Engineer: The design is a nanobody against a YcfA family protein from the Parcubacteria group.

The target sequence: MPKKQNVTNRQFQQFLIYVGCSFKRSKGDHFVYVRPDLLRPVIVPKDNPIPQFIVRNNLKLLGMSWEEFFNIIDRM

The starting nanobody: EVQLVESGGGVVQPGGSLRLSCAASGFTVSEYPMYWYRQAAGIERELIASINMFGLITYVKSVKGRFTISRDNSENTMYLQMNSLRAEDTGLYYCATRTFDSRRPRLVFHWGQGTLVTVSS

Computed backbone of the complex, before any changes:
Amino acid sequence: MPKKQNVTNRQFQQFLIYVGCSFKRSKGDHFVYVRPDLLRPVIVPKDNPIPQFIVRNNLKLLGMSWEEFFNIIDRM
Amino acid sequence: EVQLVESGGGVVQPGGSLRLSCAASGFTVSEYPMYWYRQAAGIERELIASINMFGLITYVKSVKGRFTISRDNSENTMYLQMNSLRAEDTGLYYCATRTFDSRRPRLVFHWGQGTLVTVSS
């Protein structure tokens, strides 16, 4: 179950850099990030806040738990 | 201490099959992302398959449909079933995992020593 806290687009992009992703490109409605251990890119919509299910799906792709995510976010 | 030991490599004819094993210690295979990489002579090590703690499995296009990644939690072991092997599958196969230090947010990769797969007629 996700936490109630909204995740801003800026916050999520900062998190991606923090956990080792690299910015690849900006497209019309999303940003593209890559990381060497991922066979497909992380897609970040330009919506703000980011819909919760998109955050969940991206964390799943990254192999990051909600606990790890919020621990990192709390430090940022 | 995290350790990974690959086994099951060998010499096989084109069209043949091999099953690689990656025995893990120091962590539980179902709780961490696990990877298979391979390295052919003169080429950089390439990621070919992964499975993470959420059960998300991915394959590079060149092995999709021929290779199957799986894990057995009771044996703390990851497997790679390789079918329909081709000469271009020849190389050193590595298993890997990553951990994440949330206090110093960086990925830490742990590698096995590799097992050699040779596909030749």

How does it sit on the target?

Analyst: It has no reliable placement, so its contacts cannot be assigned. All structures here are computed, and every effect on binding is a prediction rather than a measurement. Residues are numbered sequentially along each chain, without an antibody numbering scheme.

Engineer: What does Met53Leu + Leu56Ile do in the binder's CDR2?

Analyst: Predicted affinity falls, and the start remains the current lead. Both mutations reshape a side chain while keeping it hydrophobic. Neither design is placed with confidence, so contacts cannot explain the loss.

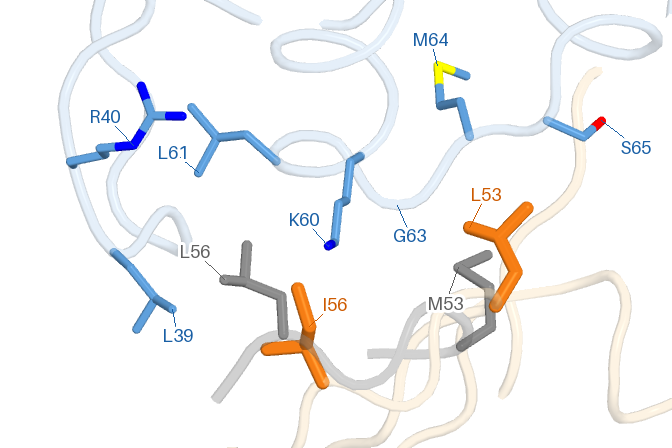
Met53Leu + Leu56Ile, with old side chains gray, new ones orange, and target residues including Arg40, Lys60 and Met64 blue. Dashes in these pictures mark polar contacts in a single prediction; a bond that most other predictions lack is treated as absent in the text.

Engineer: And Pro105Tyr in CDR3?

Analyst: It is predicted to be damaging and is dropped. Replacing proline frees the backbone and could change the loop's shape, but with no dependable pose before or after, that is conjecture.

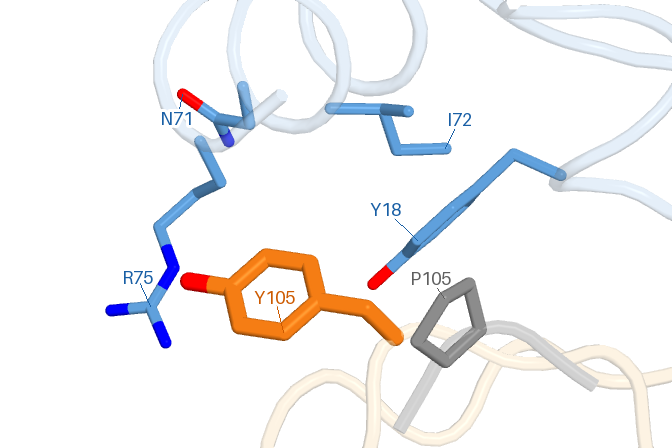
Pro105Tyr with target residues Tyr18, Asn71, Ile72 and Arg75.

Engineer: How about Tyr35Glu + Phe100Val, in CDR1 and CDR3?

Analyst: The predicted effect is negative, so the start stays. Two aromatic rings give way to an acid and a small branched side chain. Placement remains uncertain, and either mutation could be responsible.

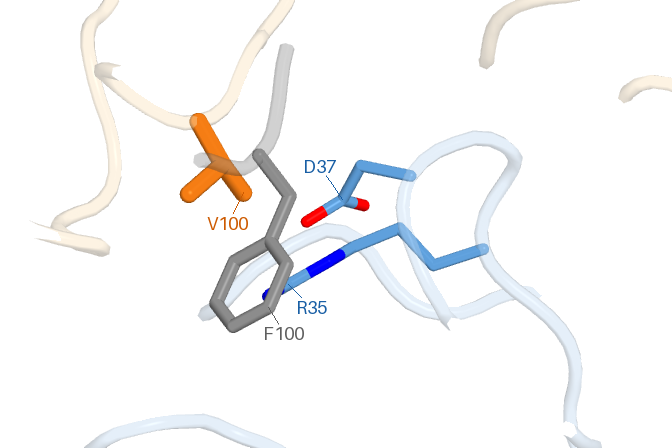
Phe100Val with target Arg35 and Asp37, the old binder overlaid on the new pose.

Engineer: What happens with Leu107Gln in CDR3?

Analyst: Predicted affinity falls, and leucine is kept. A polar amide replaces a hydrophobic group, but there is still no settled interface to explain the result.

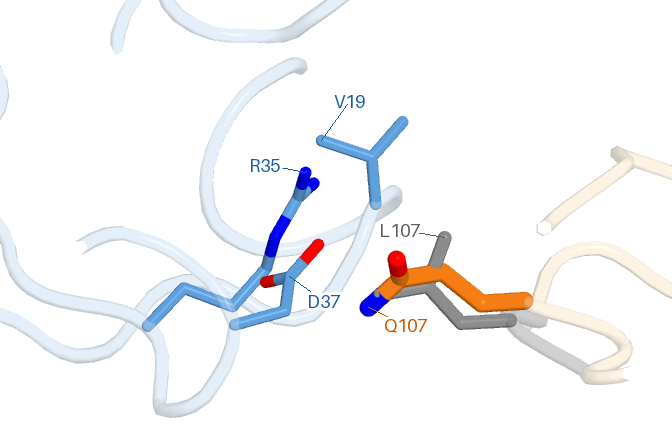
Leu107Gln with target Val19, Arg35 and Asp37.

Engineer: And Thr58Val in CDR2?

Analyst: It is predicted to be tolerated, about level with the start, and is not adopted. Valine keeps threonine's shape while exchanging its hydroxyl for a methyl. The binding pose stays unresolved.

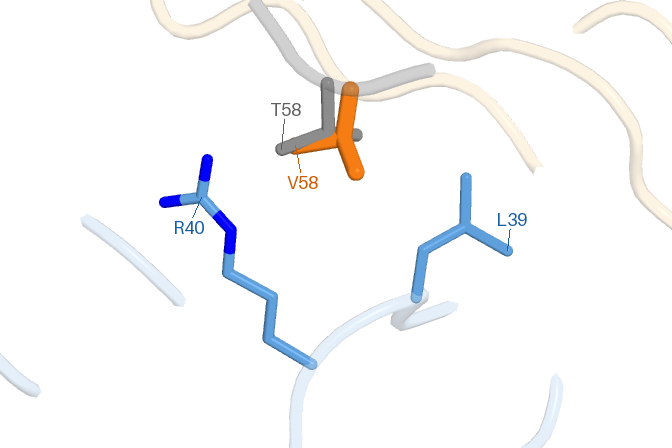
Thr58Val with target Leu39 and Arg40.

Engineer: What about Ser102Ile in CDR3?

Analyst: Predicted affinity rises, making this candidate the current lead. The nanobody now takes a definite position, with Ile102 resting against Ile72 and Arg75 on a target helix. Isoleucine plausibly gives the loop a hydrophobic foothold that the small, polar serine cannot. Even arginine offers nonpolar surface along its carbon stem.

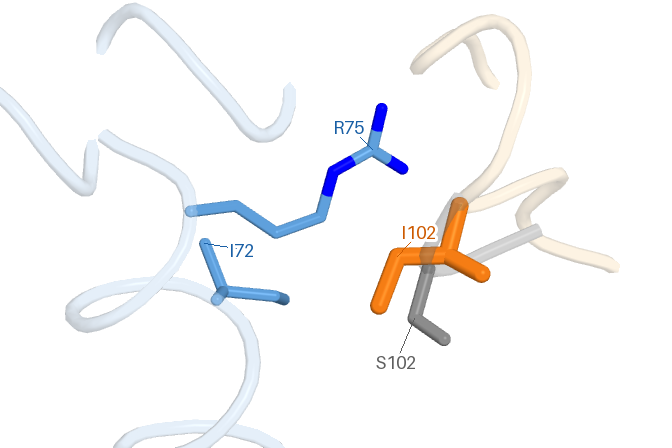
Ser102Ile with target Ile72 and Arg75.

Engineer: On that background, what does Arg103Gln + Leu107Tyr do?

Analyst: This CDR3 pair is predicted to be severely damaging and is discarded. In the current lead, binder Arg103 only grazes target Arg75, while binder Leu107 lies against target Arg35. With both mutated, the pose becomes unreliable. The lost charge or the bulkier ring could be the cause, and their effects cannot be separated.

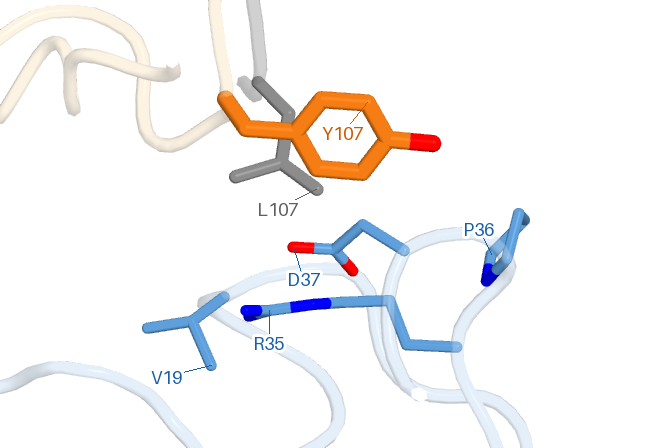
Leu107Tyr with target Val19, Arg35, Pro36 and Asp37.

Engineer: How does Phe54Tyr + Thr58Phe fare in CDR2?

Analyst: The predicted effect is positive, and both mutations enter the current lead. Binder Phe54 lies against target Lys60, Gly63, Met64 and Ser65. Tyrosine keeps that packing except at Ser65 and adds a hydrogen bond to the Met64 backbone. At binder position 58, threonine's contact with target Leu39 gives way to phenylalanine's with Asp37.

The nanobody also shifts. Its Met53 gains target Met64, its Phe100 meets target Glu68, and its Arg98 forms a salt bridge with that glutamate. Meanwhile, binder Tyr35 loses its hydrogen bond and packing with target Asp37, and framework Leu47 leaves target Leu39. This comparison alone cannot credit either mutation.

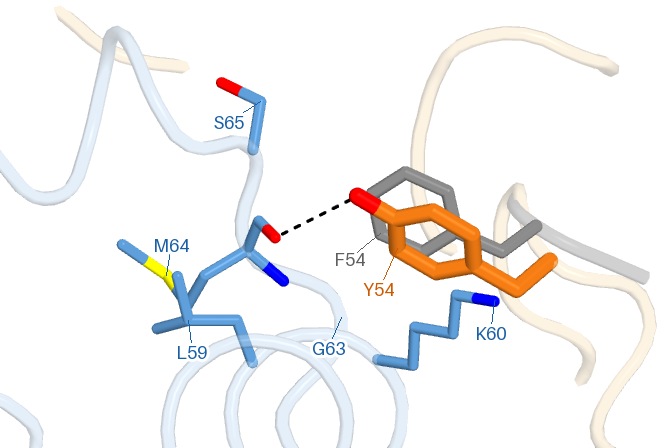
Phe54Tyr with target Lys60, Gly63, Met64 and Ser65.

Engineer: What about Tyr54Phe, leaving Phe58 in place?

Analyst: Predicted affinity falls sharply, so Tyr54 stays. Only a hydroxyl is removed, yet the nanobody no longer has a trustworthy placement. That isolates the hydroxyl as important in this background, probably through the hydrogen bond to the target's Met64 backbone.

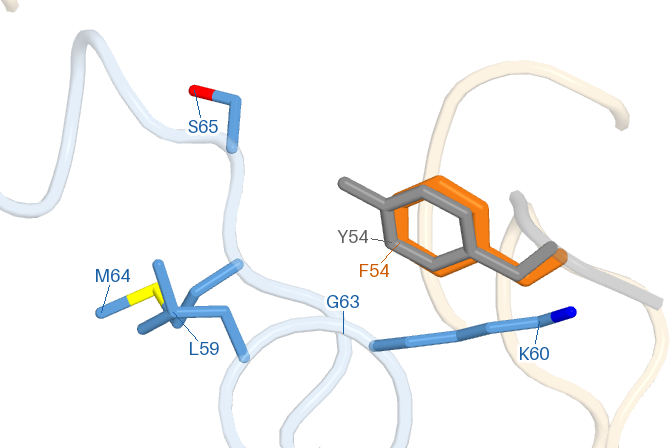
Tyr54Phe with target Lys60, Gly63, Met64 and Ser65.

Engineer: And Ile102Asn in CDR3?

Analyst: It is predicted to be damaging, and isoleucine is retained. In the current lead, binder Ile102 leans on target Asn71. Asparagine hydrogen bonds to that residue and adds a backbone hydrogen bond with target Arg75. Since serine also trails isoleucine, nonpolar packing seems preferable here. New hydrogen bonds may not repay the cost of taking polar groups out of water.

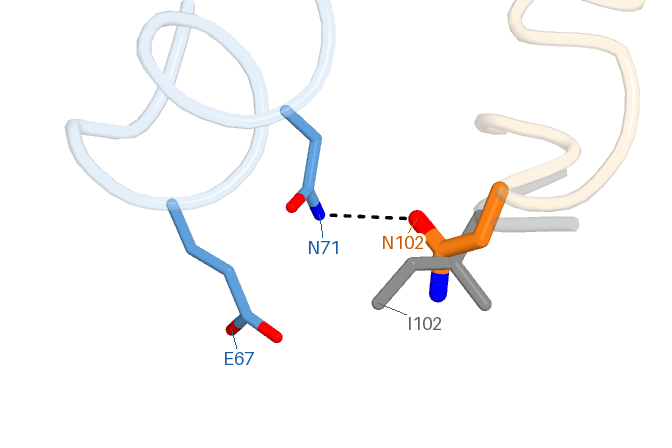
Ile102Asn with target Glu67 and Asn71.

Engineer: What does Phe100Arg do in the same loop?

Analyst: The predicted effect is strongly negative, leaving the current lead unchanged. Binder Phe100 covers Glu68, Asn71 and Ile72 on the target helix, whereas the arginine candidate has no clear pose. Although arginine could in principle pair with Glu68, a flexible, charged chain appears to be a poor substitute for the hydrophobic ring.

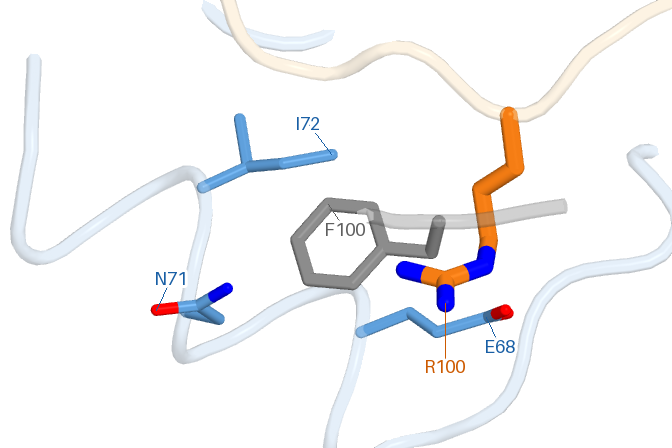
Phe100Arg with target Glu68, Asn71 and Ile72.

Engineer: How about Pro33Thr + Arg104Lys, in CDR1 and CDR3?

Analyst: Predicted affinity falls steeply, and neither is kept. Binder position 33 just brushes target Gly63 either way, and Arg104's marginal contact with target Arg75 fades with lysine.

Larger changes occur elsewhere. Binder Arg98 loses its salt bridge to target Glu68 and its hydrogen bond to the Gly63 backbone, and binder Leu107 leaves target Met64. Binder Tyr35 regains target Asp37 and binder Met53 reaches target Ser65, apparently without compensating. An indirect effect on loop shape is plausible, from either mutation.

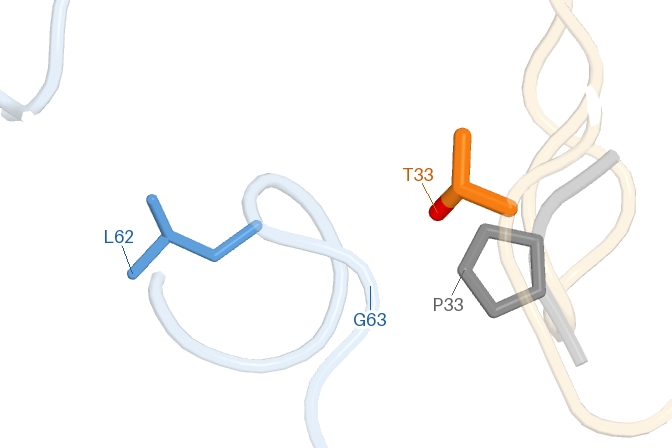
Pro33Thr with target Leu62 and Gly63.

Engineer: And Tyr54Trp in CDR2?

Analyst: It is predicted to be highly damaging, so tyrosine remains. Tyrosine's fit against target Lys60, Gly63 and Met64 gives way to an uncertain placement. Tryptophan is larger and holds its hydrogen bond donor elsewhere. Together with the phenylalanine result, this suggests that the site needs both tyrosine's shape and its hydroxyl.

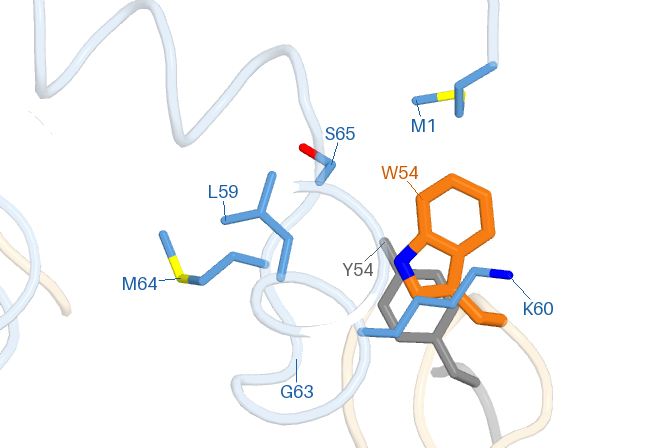
Tyr54Trp with target residues including Lys60, Gly63, Met64 and Ser65.

Engineer: What happens with Phe58Asp in CDR2?

Analyst: It is predicted to be advantageous and joins the current lead. Phenylalanine rests on target Asp37, while aspartate sits against Leu39 and Arg40 of that target loop and forms a salt bridge with Arg40.

The pose moves, restoring binder Tyr35's hydrogen bond and packing with target Asp37, and binder Leu47's contact with Leu39. In exchange, binder Asn52 and Met53 lose their packing against target Gly63 and Met64, respectively, and binder Arg98 loses its bridge to Glu68. The new charge pair and recovered loop contacts seem to outweigh those losses.

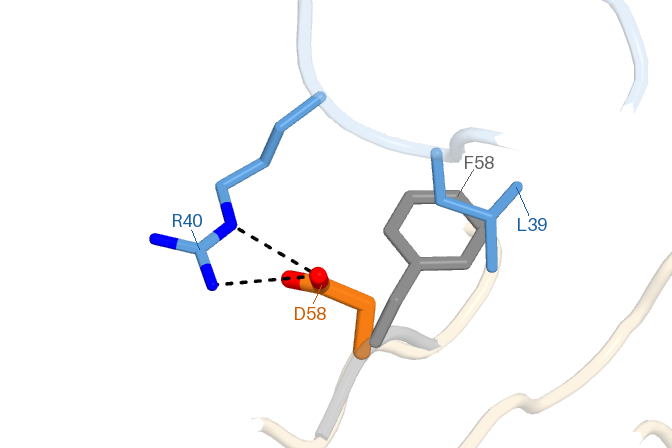
Phe58Asp with target Leu39 and Arg40, the old binder overlaid on the new pose.

Engineer: What about Asn52Glu, also in CDR2?

Analyst: Predicted affinity falls a long way, and the mutation is dropped. Binder Asn52 hydrogen bonds to the backbone of target Lys60, and with glutamate no dependable pose remains. Glutamate is longer, charged and lacks the amide's donor, so it probably cannot fit against the backbone in the same way.

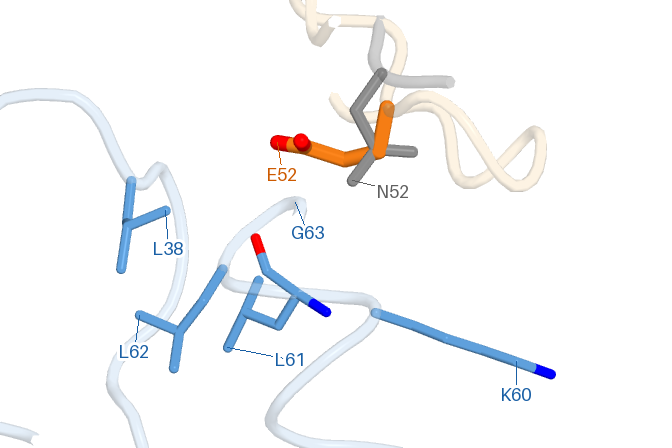
Asn52Glu with target Leu38, Lys60, Leu61, Leu62 and Gly63.

Engineer: And Asp58Asn?

Analyst: The predicted effect is negative, so aspartate stays. Asparagine keeps the packing against target Leu39 and Arg40 but loses the salt bridge, while binder Leu56 gains contact with target Leu61. Because aspartate and asparagine are nearly the same size, this points to charge as the useful feature.

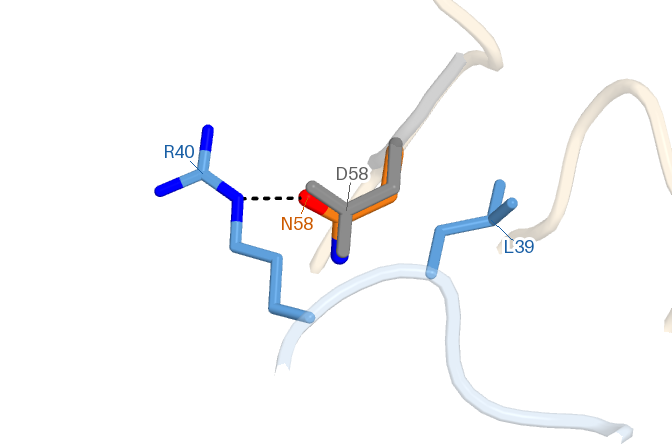
Asp58Asn with target Leu39 and Arg40.

Engineer: How does Met53Lys fare in CDR2?

Analyst: Predicted affinity rises, and this candidate becomes the current lead. Methionine lies against target Gly63, whereas lysine forms a salt bridge with target Glu68, the likely source of the gain.

Other contacts adjust. Binder Tyr54 gains a hydrogen bond to the target's Ser65 backbone, binder Leu56 trades target Lys60 for Leu61, and binder Ile102 picks up target Arg75. Binder Arg98 loses a hydrogen bond to the target's Leu62 backbone, and binder Phe100 leaves target Ile72.

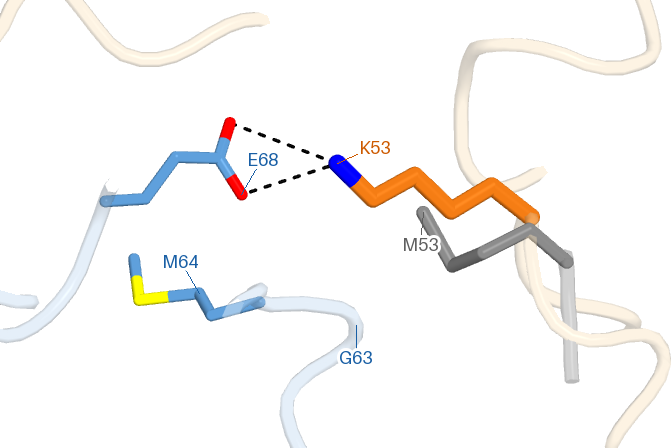
Met53Lys with target Gly63, Met64 and Glu68.

Engineer: What does Tyr35Asn do in CDR1?

Analyst: It is predicted to be severely damaging, so tyrosine is kept. Binder Tyr35 both packs against and hydrogen bonds to target Asp37, which asparagine scarcely reaches. Binder Arg98 gains packing with Asp37 and binder Phe100 with target Ile72, but these apparently cannot replace the longer aromatic side chain.

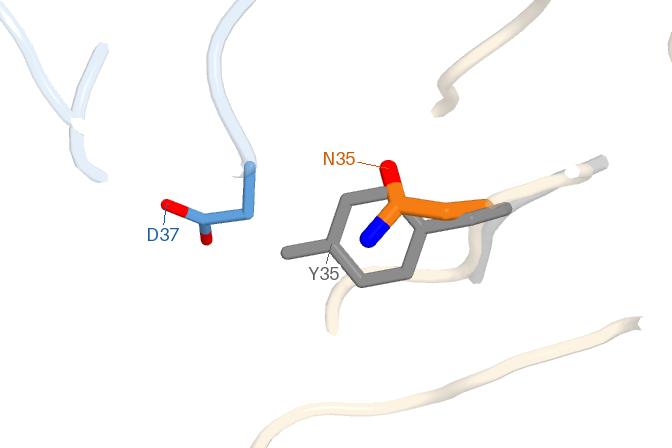
Tyr35Asn with target Asp37.

Engineer: And Leu107Asp in CDR3?

Analyst: Predicted affinity is essentially unchanged, and the current lead keeps leucine. Packing against target Arg35 gives way to a faint contact with target Val19, while binder Arg98 gains a hydrogen bond to the Val19 backbone. These changes may offset each other. The contacts do not explain why aspartate is tolerated here when glutamine is unfavorable in the starting background.

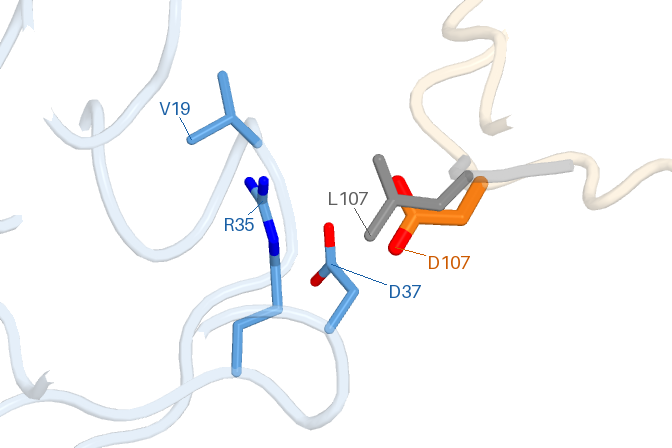
Leu107Asp with target Val19, Arg35 and Asp37.

Engineer: Which design comes out best overall?

Analyst: The one carrying Met53Lys + Phe54Tyr + Thr58Asp + Ser102Ile. Its predicted binding is far better than the start's, and its interface is modeled with confidence.

Its sequence: EVQLVESGGGVVQPGGSLRLSCAASGFTVSEYPMYWYRQAAGIERELIASINKYGLIDYVKSVKGRFTISRDNSENTMYLQMNSLRAEDTGLYYCATRTFDIRRPRLVFHWGQGTLVTVSS

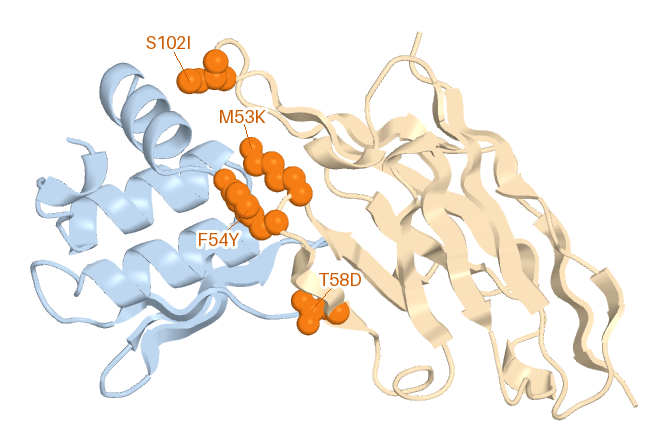
The final complex, with the target pale blue, the binder pale orange, and side chains that differ from the start as orange spheres.

Engineer: What does this target want from a binder?

Analyst: The predictions favor a CDR2 that matches the target's charges and hydrogen bonds to its backbone. That means an acid at binder position 58 for target Arg40, and lysine at 53 for target Glu68. Position 52 suits a short amide for the target's Lys60 backbone. Position 54 suits tyrosine, which in the final design lies against target Lys60, Gly63 and Met64 and bonds to the Ser65 backbone.

Target Asp37 is best served by tyrosine at binder position 35. It also receives a salt bridge from binder Arg98 and packing from binder Leu47 and Phe109. No candidate tests those residues, and Arg98 sits close to the like-charged target Arg35.

In CDR3, the predictions favor hydrophobic side chains at 100 and 102. In the final pose, Phe100 rests on target Tyr18 and Val19, and Ile102 on target Asn71, Ile72 and Arg75, with a backbone hydrogen bond to Tyr18. Binder Pro105 also meets Tyr18 and looks worth keeping, while position 107 accepts leucine or aspartate.

They argue against phenylalanine or tryptophan at binder position 54, glutamate at 52, arginine at 100, asparagine at 35 or 58, and small polar residues at 102. Even a change as small as removing one hydroxyl can carry a large predicted cost.